# Substitutions in a minibinder against an XRE family regulator

The target was a DNA-binding XRE family transcriptional regulator from Bacteroidota.

Target sequence: MTTTKPNHIGRKIARIRELRGMKQETLAEQLGISQQSVSHIEQSETLDDAKLKEVAKVLGVTKEAIEAFSEEAAINFFNNFQDSSEGTFNNHCTFNPLDKVVELYERLVQAEKDKVVYLEELLKKK

Starting binder sequence: SIEELIRIVSRLMRGASRSYRSLKAIARALGSPGAYATAREARSILIELFLLKIYLEEERDAQ

Structure prediction before any mutation:
């Protein structure tokens, strides 16, 4: 929708599982299916909505998070705490999880406020 | 506590998922650059919440 990149859901599931430090056997056990079935899921470009929701639940995320996931975003997230070539700025930027939660909450509140504006615009076009 | 923070992040992630889904639909209907930009912002928030949750769970498990 926003981009034309291939949306290989199985590859995203595999990467998220690996980020969680989870083996295929463990995911299979928690889903109540065989490891072979997990391997098949991870090789599949698509997955039906119900199965994707089950996988997301076991991974502790949402189906939208899996769909939105990209390796580049993950790398950028963690690199921002390293400040690579700007090592002099960095020292992990004194990462504070609580401050980050507040930031993300405030950004989400603003996005919801903007949504109301766009909904009103959409209603006017009708 | 870190457990409470993980719960808060999980709740926000569910909210951000819903927001992203609805903003995508609105952007498609309006076709406006601003609506698409807001949908992308919601996507970014969702990804950051997801990664933050992973970070917090690792911190908890390292205790």
């Amino acid at each position: 929708m926003t981009t034309t990149k291939p949306n290989h859901i199985g590859r995203k599931i595999a990467r998220i599982r690996e980020l969680r430090g989870m083996k295929q056997e463990t995911l299979a056990e928690q889903l109540g299916i065989s490891q072979q079935s997990v391997s098949h899921i991870e090789q599949s470009e698509t997955l039906d909505d119900a199965k994707l929701k089950e996988v997301a639940k076991v991974l502790g995320v949402t189906k939208e998070a899996i769909e939105a996931f990209s390796e580049e975003a993950a790398i950028n997230f963690f690199n921002n705490f390293q400040d690579s070539s700007e090592g002099t700025f960095n020292n992990h930027c004194t990462f504070n999880p609580l401050d980050k939660v507040v930031e993300l909450y405030e950004r989400l509140v603003q996005a919801e406020k903007d949504k109301v504006v766009y909904l009103e615009e959409l209603l006017k076009k009708k | 506590s870190i457990e409470e923070l993980i719960r808060i992040v999980s709740r926000l992630m569910r909210g951000a998922s819903r927001s992203y889904r609805s903003l995508k639909a609105i952007a498609r209907a309006l076709g406006s650059p601003g609506a698409y930009a807001t949908a992308r912002e919601a996507r970014s928030i969702l990804i950051e919440l997801f990664l933050l949750k992973i970070y917090l769970e690792e911190e908890r498990d390292a205790q």

All structures and binding outcomes were predicted by computation, and none was measured experimentally.

## The target's C-terminal helix

Trial 1 introduced I26R into the binder's first helix, where Ile26 lay against target Lys115, Tyr118 and Leu119. The variant was expected to be a weaker binder, so the starting design remained the parent sequence, the basis for the next trial. Arg26 only grazed target Lys115, and binder Ala29 and Leu30 also lost contacts, suggesting that the branched nonpolar side chain had helped seat this stretch of helix.

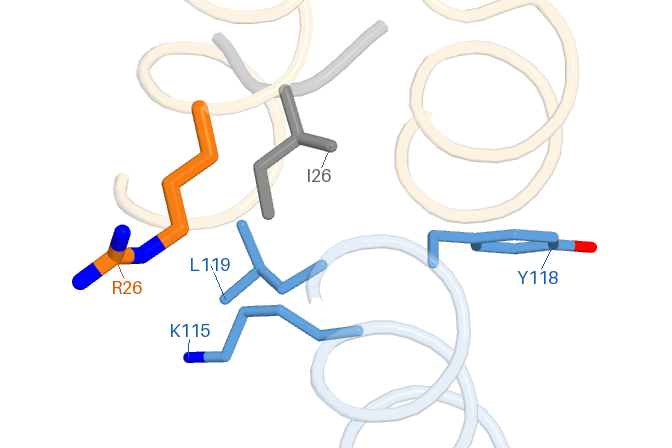
I26R is shown with the old side chain in gray, the new one in orange, and target Lys115, Tyr118 and Leu119 in blue. These views use one predicted model apiece and draw its polar contacts as dashes; the discussion ignores those that don't recur across predictions.

In trial 2, A29M+L30F replaced two residues touching target Leu122, with Leu30 also reaching Tyr118, Glu121 and Lys125. Predicted binding was about the same, and the parent sequence stayed. Met29 found no stable partner and Phe30 kept only Leu122. The contacts did not explain why these losses were tolerated.

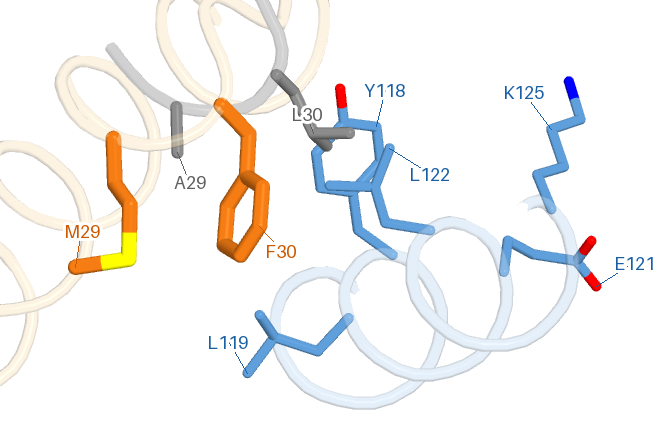
A29M+L30F is shown beside target Tyr118, Glu121, Leu122 and Lys125.

## The phenylalanine patch and flanking sites

Trial 3 made Y55F+E58N in the second helix, where Tyr55 contacted target Phe95 and Glu58 scarcely reached target Leu19. This design was expected to be a stronger binder and became the parent sequence. Phe55 nestled among target Phe78, Phe81 and Phe95, while Asn58 hydrogen-bonded to the Leu19 backbone. This trial alone could not divide the credit.

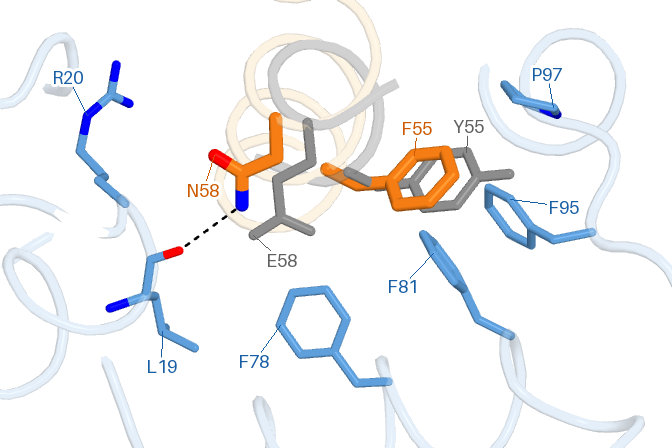
Y55F+E58N is shown with target Leu19, Phe78, Phe81 and Phe95.

Trial 4 tested L51I at a leucine resting on target Ala74 and Phe77. A weaker binder was expected, and the substitution was dropped. Ile51 lost Ala74, and binder Leu52 lost Phe77. Branching nearer the backbone probably fitted this surface less well, despite similar hydrophobicity.

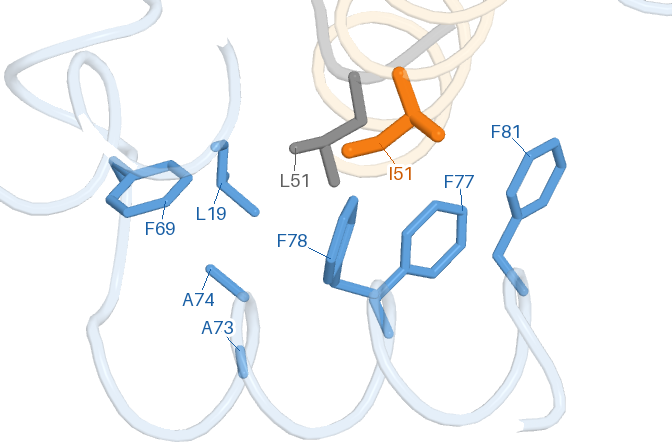
L51I is shown near target Ala74, Phe77 and Phe78.

Trial 5, L23F+F55Y, altered a leucine touching target Lys115 and the ring lying among target Phe78, Phe81 and Phe95. The variant was expected to be a comparable binder and was not adopted. Phe23 added target Ala111 and Asp114, whereas Tyr55 kept only Phe95 and binder Thr38 lost Ala111. Position 23 apparently had room for a larger nonpolar group.

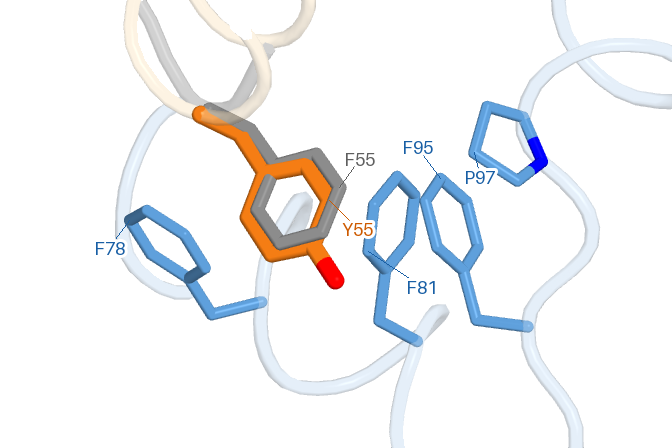
F55Y is shown with target Phe78, Phe81, Phe95 and Pro97.

In trial 6, R21E+F55Y paired the same ring change with replacement of an arginine salt-bridged to target Glu64. The pair was expected to give a weaker binder and was discarded. Glu21 sat near the negative charges of target Glu64 and Glu67, and Tyr55 touched only target Phe81. Exchanging attraction for repulsion was the likely cost.

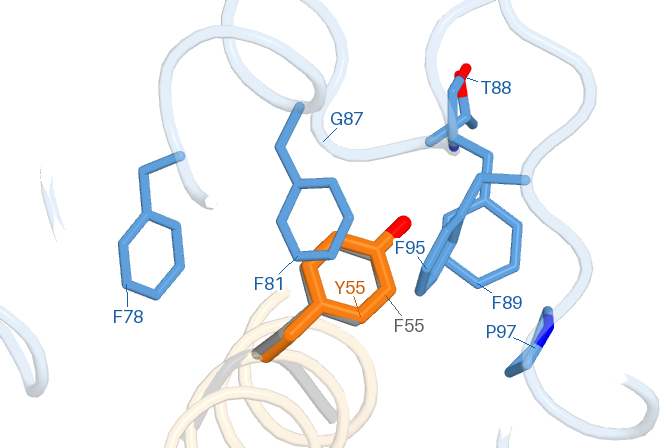
F55Y is shown amid target Phe78, Phe81, Phe89 and Phe95.

Trial 7 examined F55Y alone at the phenylalanine patch. Expected binding was essentially unchanged, and Phe55 was retained. Tyr55 contacted target Phe81 and Phe95, while binder Leu51 picked up Phe78. Either ring seemed acceptable, which pointed to R21E for the loss in trial 6 and suggested that E58N had contributed in trial 3.

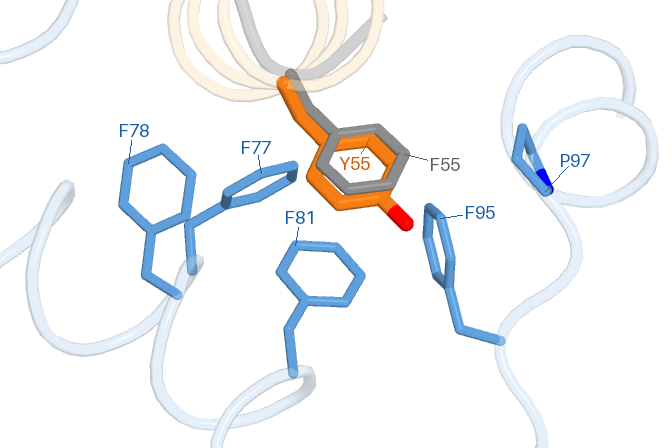
F55Y is shown against target Phe77, Phe78, Phe81 and Phe95.

## The Arg20 and Thr62 sites and the target's helix end

Trial 8 applied E57M to a glutamate that formed a salt bridge with target Arg20. The result was expected to be a weaker binder and was set aside. Met57 still lay against Arg20, but nonpolar contact apparently could not replace charge pairing.

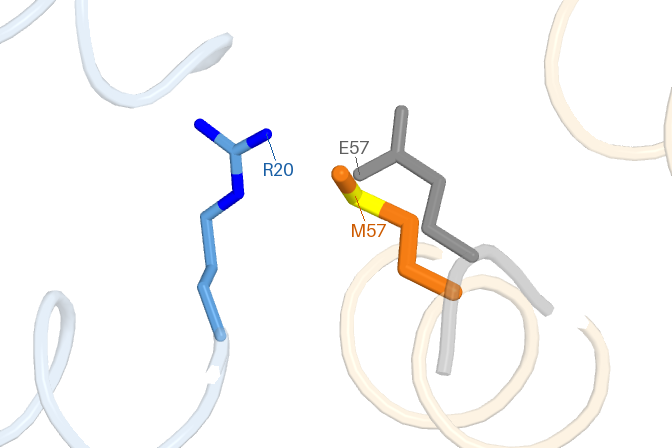
E57M is shown next to target Arg20.

Trial 9 made M13R where methionine touched target Val61. The parent sequence was kept, as the variant was expected to be a weaker binder. Arg13 merely brushed target Thr62, and binder Ser17 lost its hydrogen bond to Thr62 and its packing there and against Glu64. A long cationic side chain may have fitted poorly enough to unsettle the next helical turn.

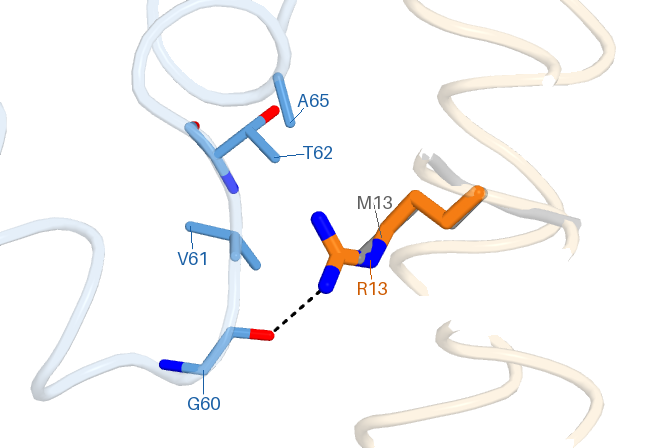
M13R is shown with target Gly60, Val61, Thr62 and Ala65.

Trial 10 introduced A29E+A42L; Ala29 touched target Leu122, and Ala42 had no consistent partner. A stronger binder was expected, and both substitutions entered the parent sequence. Glu29 kept Leu122 and formed a salt bridge with target Lys126, while Leu42 reached target Ala111. Charge pairing, filling of a gap, or both could have been responsible.

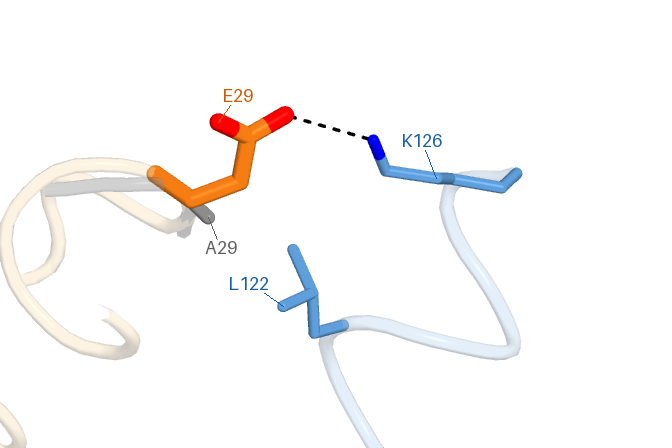
A29E is shown beside target Leu122 and Lys126.

Trial 11 tested S17V+S32N. Ser17 hydrogen-bonded to target Thr62 and touched Glu64, while Ser32, in the binder's loop, skimmed target Tyr118. The variant was expected to be a much weaker binder and was rejected. Val17 retained only Glu64, Asn32 made marginal contacts, and binder Met13, Ala16 and Leu52 lost packing. Removal of the Ser17 hydroxyl was a plausible cause, though it was not isolated.

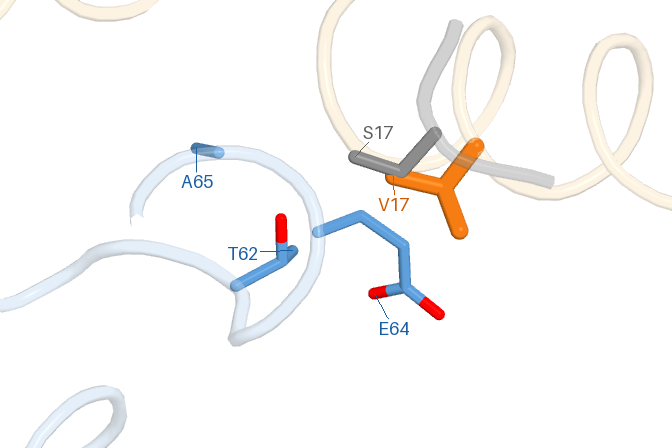
S17V is shown with target Thr62, Glu64 and Ala65.

## The central hydrophobic surface and the Lys115 edge

In trial 12, R43Y+L52M changed an arginine hydrogen-bonded to the backbone of target Ala68 and a leucine contacting target Phe95, Lys100 and Val101. A much weaker binder was expected, and neither substitution was kept. Tyr43 touched Ala68 without the hydrogen bond, Met52 traded Phe95 for target Phe77, Phe81 and Pro97, and binder Ile54 lost target Arg20. Either the missing bond or the rearranged packing might have caused the decline.

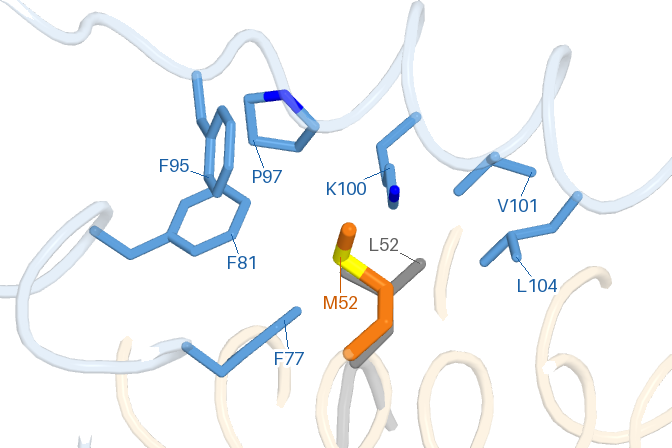
L52M is shown among target Phe77, Phe81, Phe95, Pro97, Lys100 and Val101.

Trial 13 made L23N+F55Y, with Leu23 then against target Lys115 and Phe55 against target Phe78 and Phe81. This design was expected to be a weaker binder and was dropped. Tyr55 met Phe81 and Phe95. Asn23 hydrogen-bonded to target Tyr118, but binder Ile26, Glu29 and Leu30 lost target Leu119, Leu122 and Tyr118, respectively. Because F55Y alone had been neutral, L23N was the likelier cause.

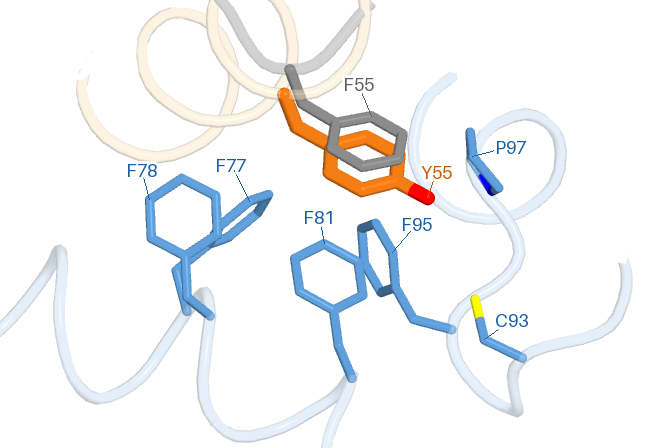
F55Y is shown near target Phe78, Phe81, Cys93 and Phe95.

Trial 14 changed only the leucine beside target Lys115, through L23D. The variant was expected to be a weaker binder, leaving the parent sequence in place. Asp23 kept Lys115 and hydrogen-bonded to target Tyr118, yet the same neighboring contacts vanished as with asparagine. Small polar residues here seemed to gain a hydrogen bond at the expense of packing farther along the helix.

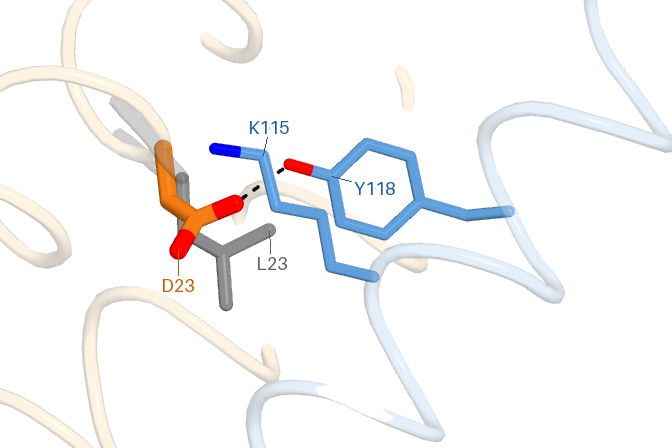
L23D is shown with target Lys115 and Tyr118.

Trial 15 tested F50L in a pocket formed by target Ile16, Val61, Ala65 and Phe69. It was expected to yield a stronger binder and was carried forward. Leu50 kept all these partners. Binder Met13 gained target Thr62 and Ala65, and Glu29 gained a backbone hydrogen bond with target Lys125, although binder Ile45 lost target Leu108. The smaller side chain may have let the first helix settle closer.

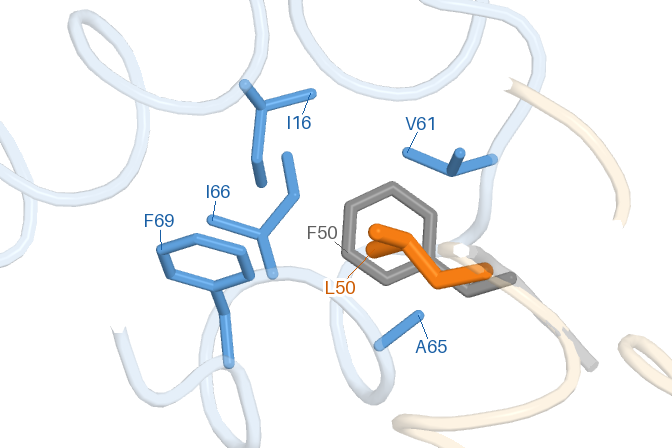
F50L is shown among target Ile16, Val61, Ala65 and Phe69.

## Polar contacts around the hydrophobic surface

Trial 16 made M13Q+E57D, where Met13 touched target Val61, Thr62 and Ala65 and Glu57 paired with target Arg20. A similar binder was expected, so the parent sequence stood. Gln13 kept Val61 and Thr62, Asp57 preserved the salt bridge, and binder Asn58 and Asp61 also engaged Arg20. Together with trials 8 and 9, this suggested a preference for an uncharged residue at position 13 and an acid at 57.

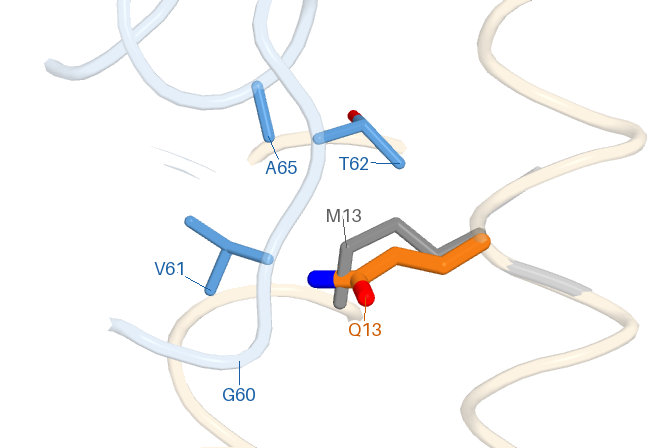
M13Q is shown beside target Gly60, Val61, Thr62 and Ala65.

In trial 17, S22T+L52I replaced a serine hydrogen-bonded to target Lys115 and a leucine touching target Phe77, Phe95, Lys100 and Val101. Predicted binding hardly moved, and the pair was not retained. Thr22 touched Lys115 without the bond, and Ile52 contacted target Phe77, Phe95 and Pro97. Binder Leu5 and Val9 gained contact with target Val101, possibly compensating.

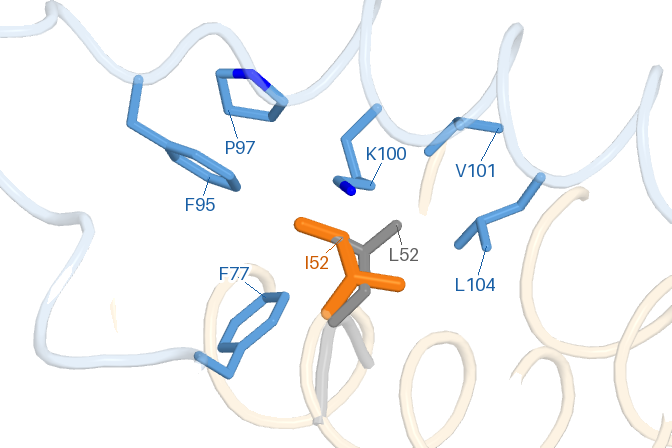
L52I is shown with target Phe77, Phe95, Pro97, Lys100 and Val101.

Trial 18, S17H+E48D, altered the serine bonded to target Thr62 and a glutamate salt-bridged to target Lys100 and Arg107. The design was expected to be a much weaker binder and was discarded. Asp48 preserved the salt bridges, whereas His17 lost Thr62 and binder Met13 lost Thr62 and Ala65. As in trial 11, loss of Ser17 was the leading suspect, though the shorter acid could have contributed.

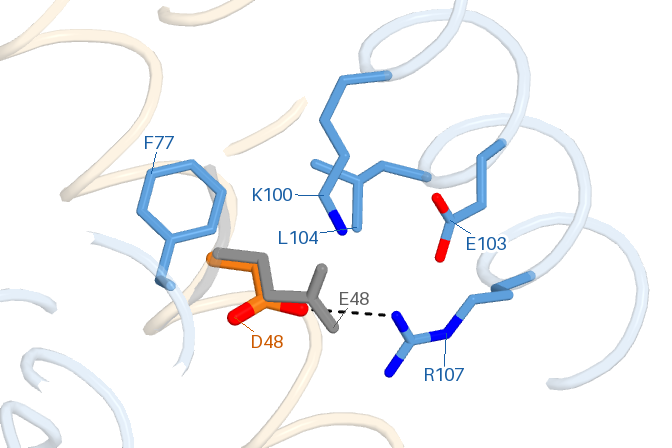
E48D is shown near target Lys100, Glu103, Leu104 and Arg107.

Trial 19 introduced L23M+N58A, changing the leucine against target Lys115 and the asparagine bonded to the backbone of target Leu19. The variant was expected to be a comparable binder, and the parent sequence remained. Met23 touched Lys115 and target Tyr118, while Ala58 had no lasting contact. Either the Asn58 bond mattered little here, or the added packing offset its loss.

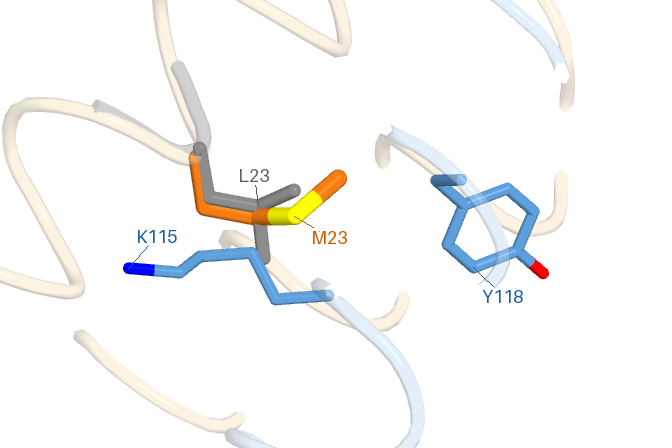
L23M is shown alongside target Lys115 and Tyr118.

## The whole interface

The best design came from trial 15 and carried A29E+A42L+F50L+Y55F+E58N. It was expected to be a much stronger binder than the starting design, and its interface was predicted with confidence.

Final binder sequence: SIEELIRIVSRLMRGASRSYRSLKAIARELGSPGAYATARELRSILIELLLLKIFLENERDAQ

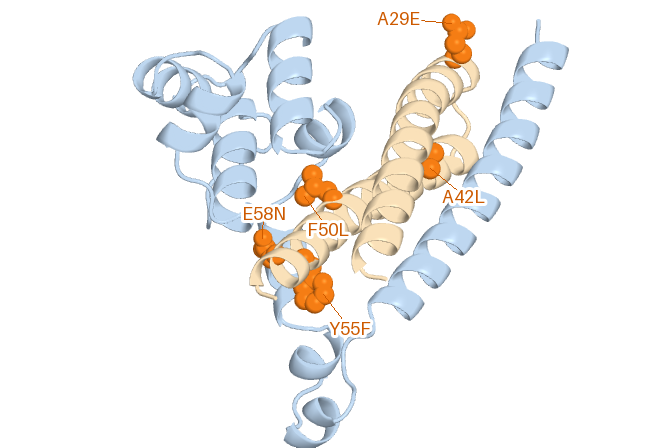
The final complex is shown with the target in pale blue, the binder in pale orange, and side chains differing from the start as orange spheres.

The predictions favored a well-fitted nonpolar face on the binder's second helix: leucine over phenylalanine at 50, leucine over isoleucine at 51, leucine or isoleucine at 52, and phenylalanine or tyrosine at 55. On the first helix, they favored an uncharged residue such as methionine at 13, a nonpolar one at 23, and isoleucine at 26.

Around that face, they favored binder Ser17 bonded to target Thr62, binder Arg21 opposite target Glu64, and an acid at 57 facing target Arg20. Binder Glu29 and Leu42 were favored as a pair, while support for Asn58 was mixed.

The predictions argued against arginine at 13 or 26, asparagine or aspartate at 23, and methionine at 57. On the evidence of paired substitutions, they also disfavored an acid at 21, replacement of Ser17, and R43Y+L52M. Added bulk or a new hydrogen bond did not by itself improve predicted binding, particularly when neighboring residues lost contact with the target.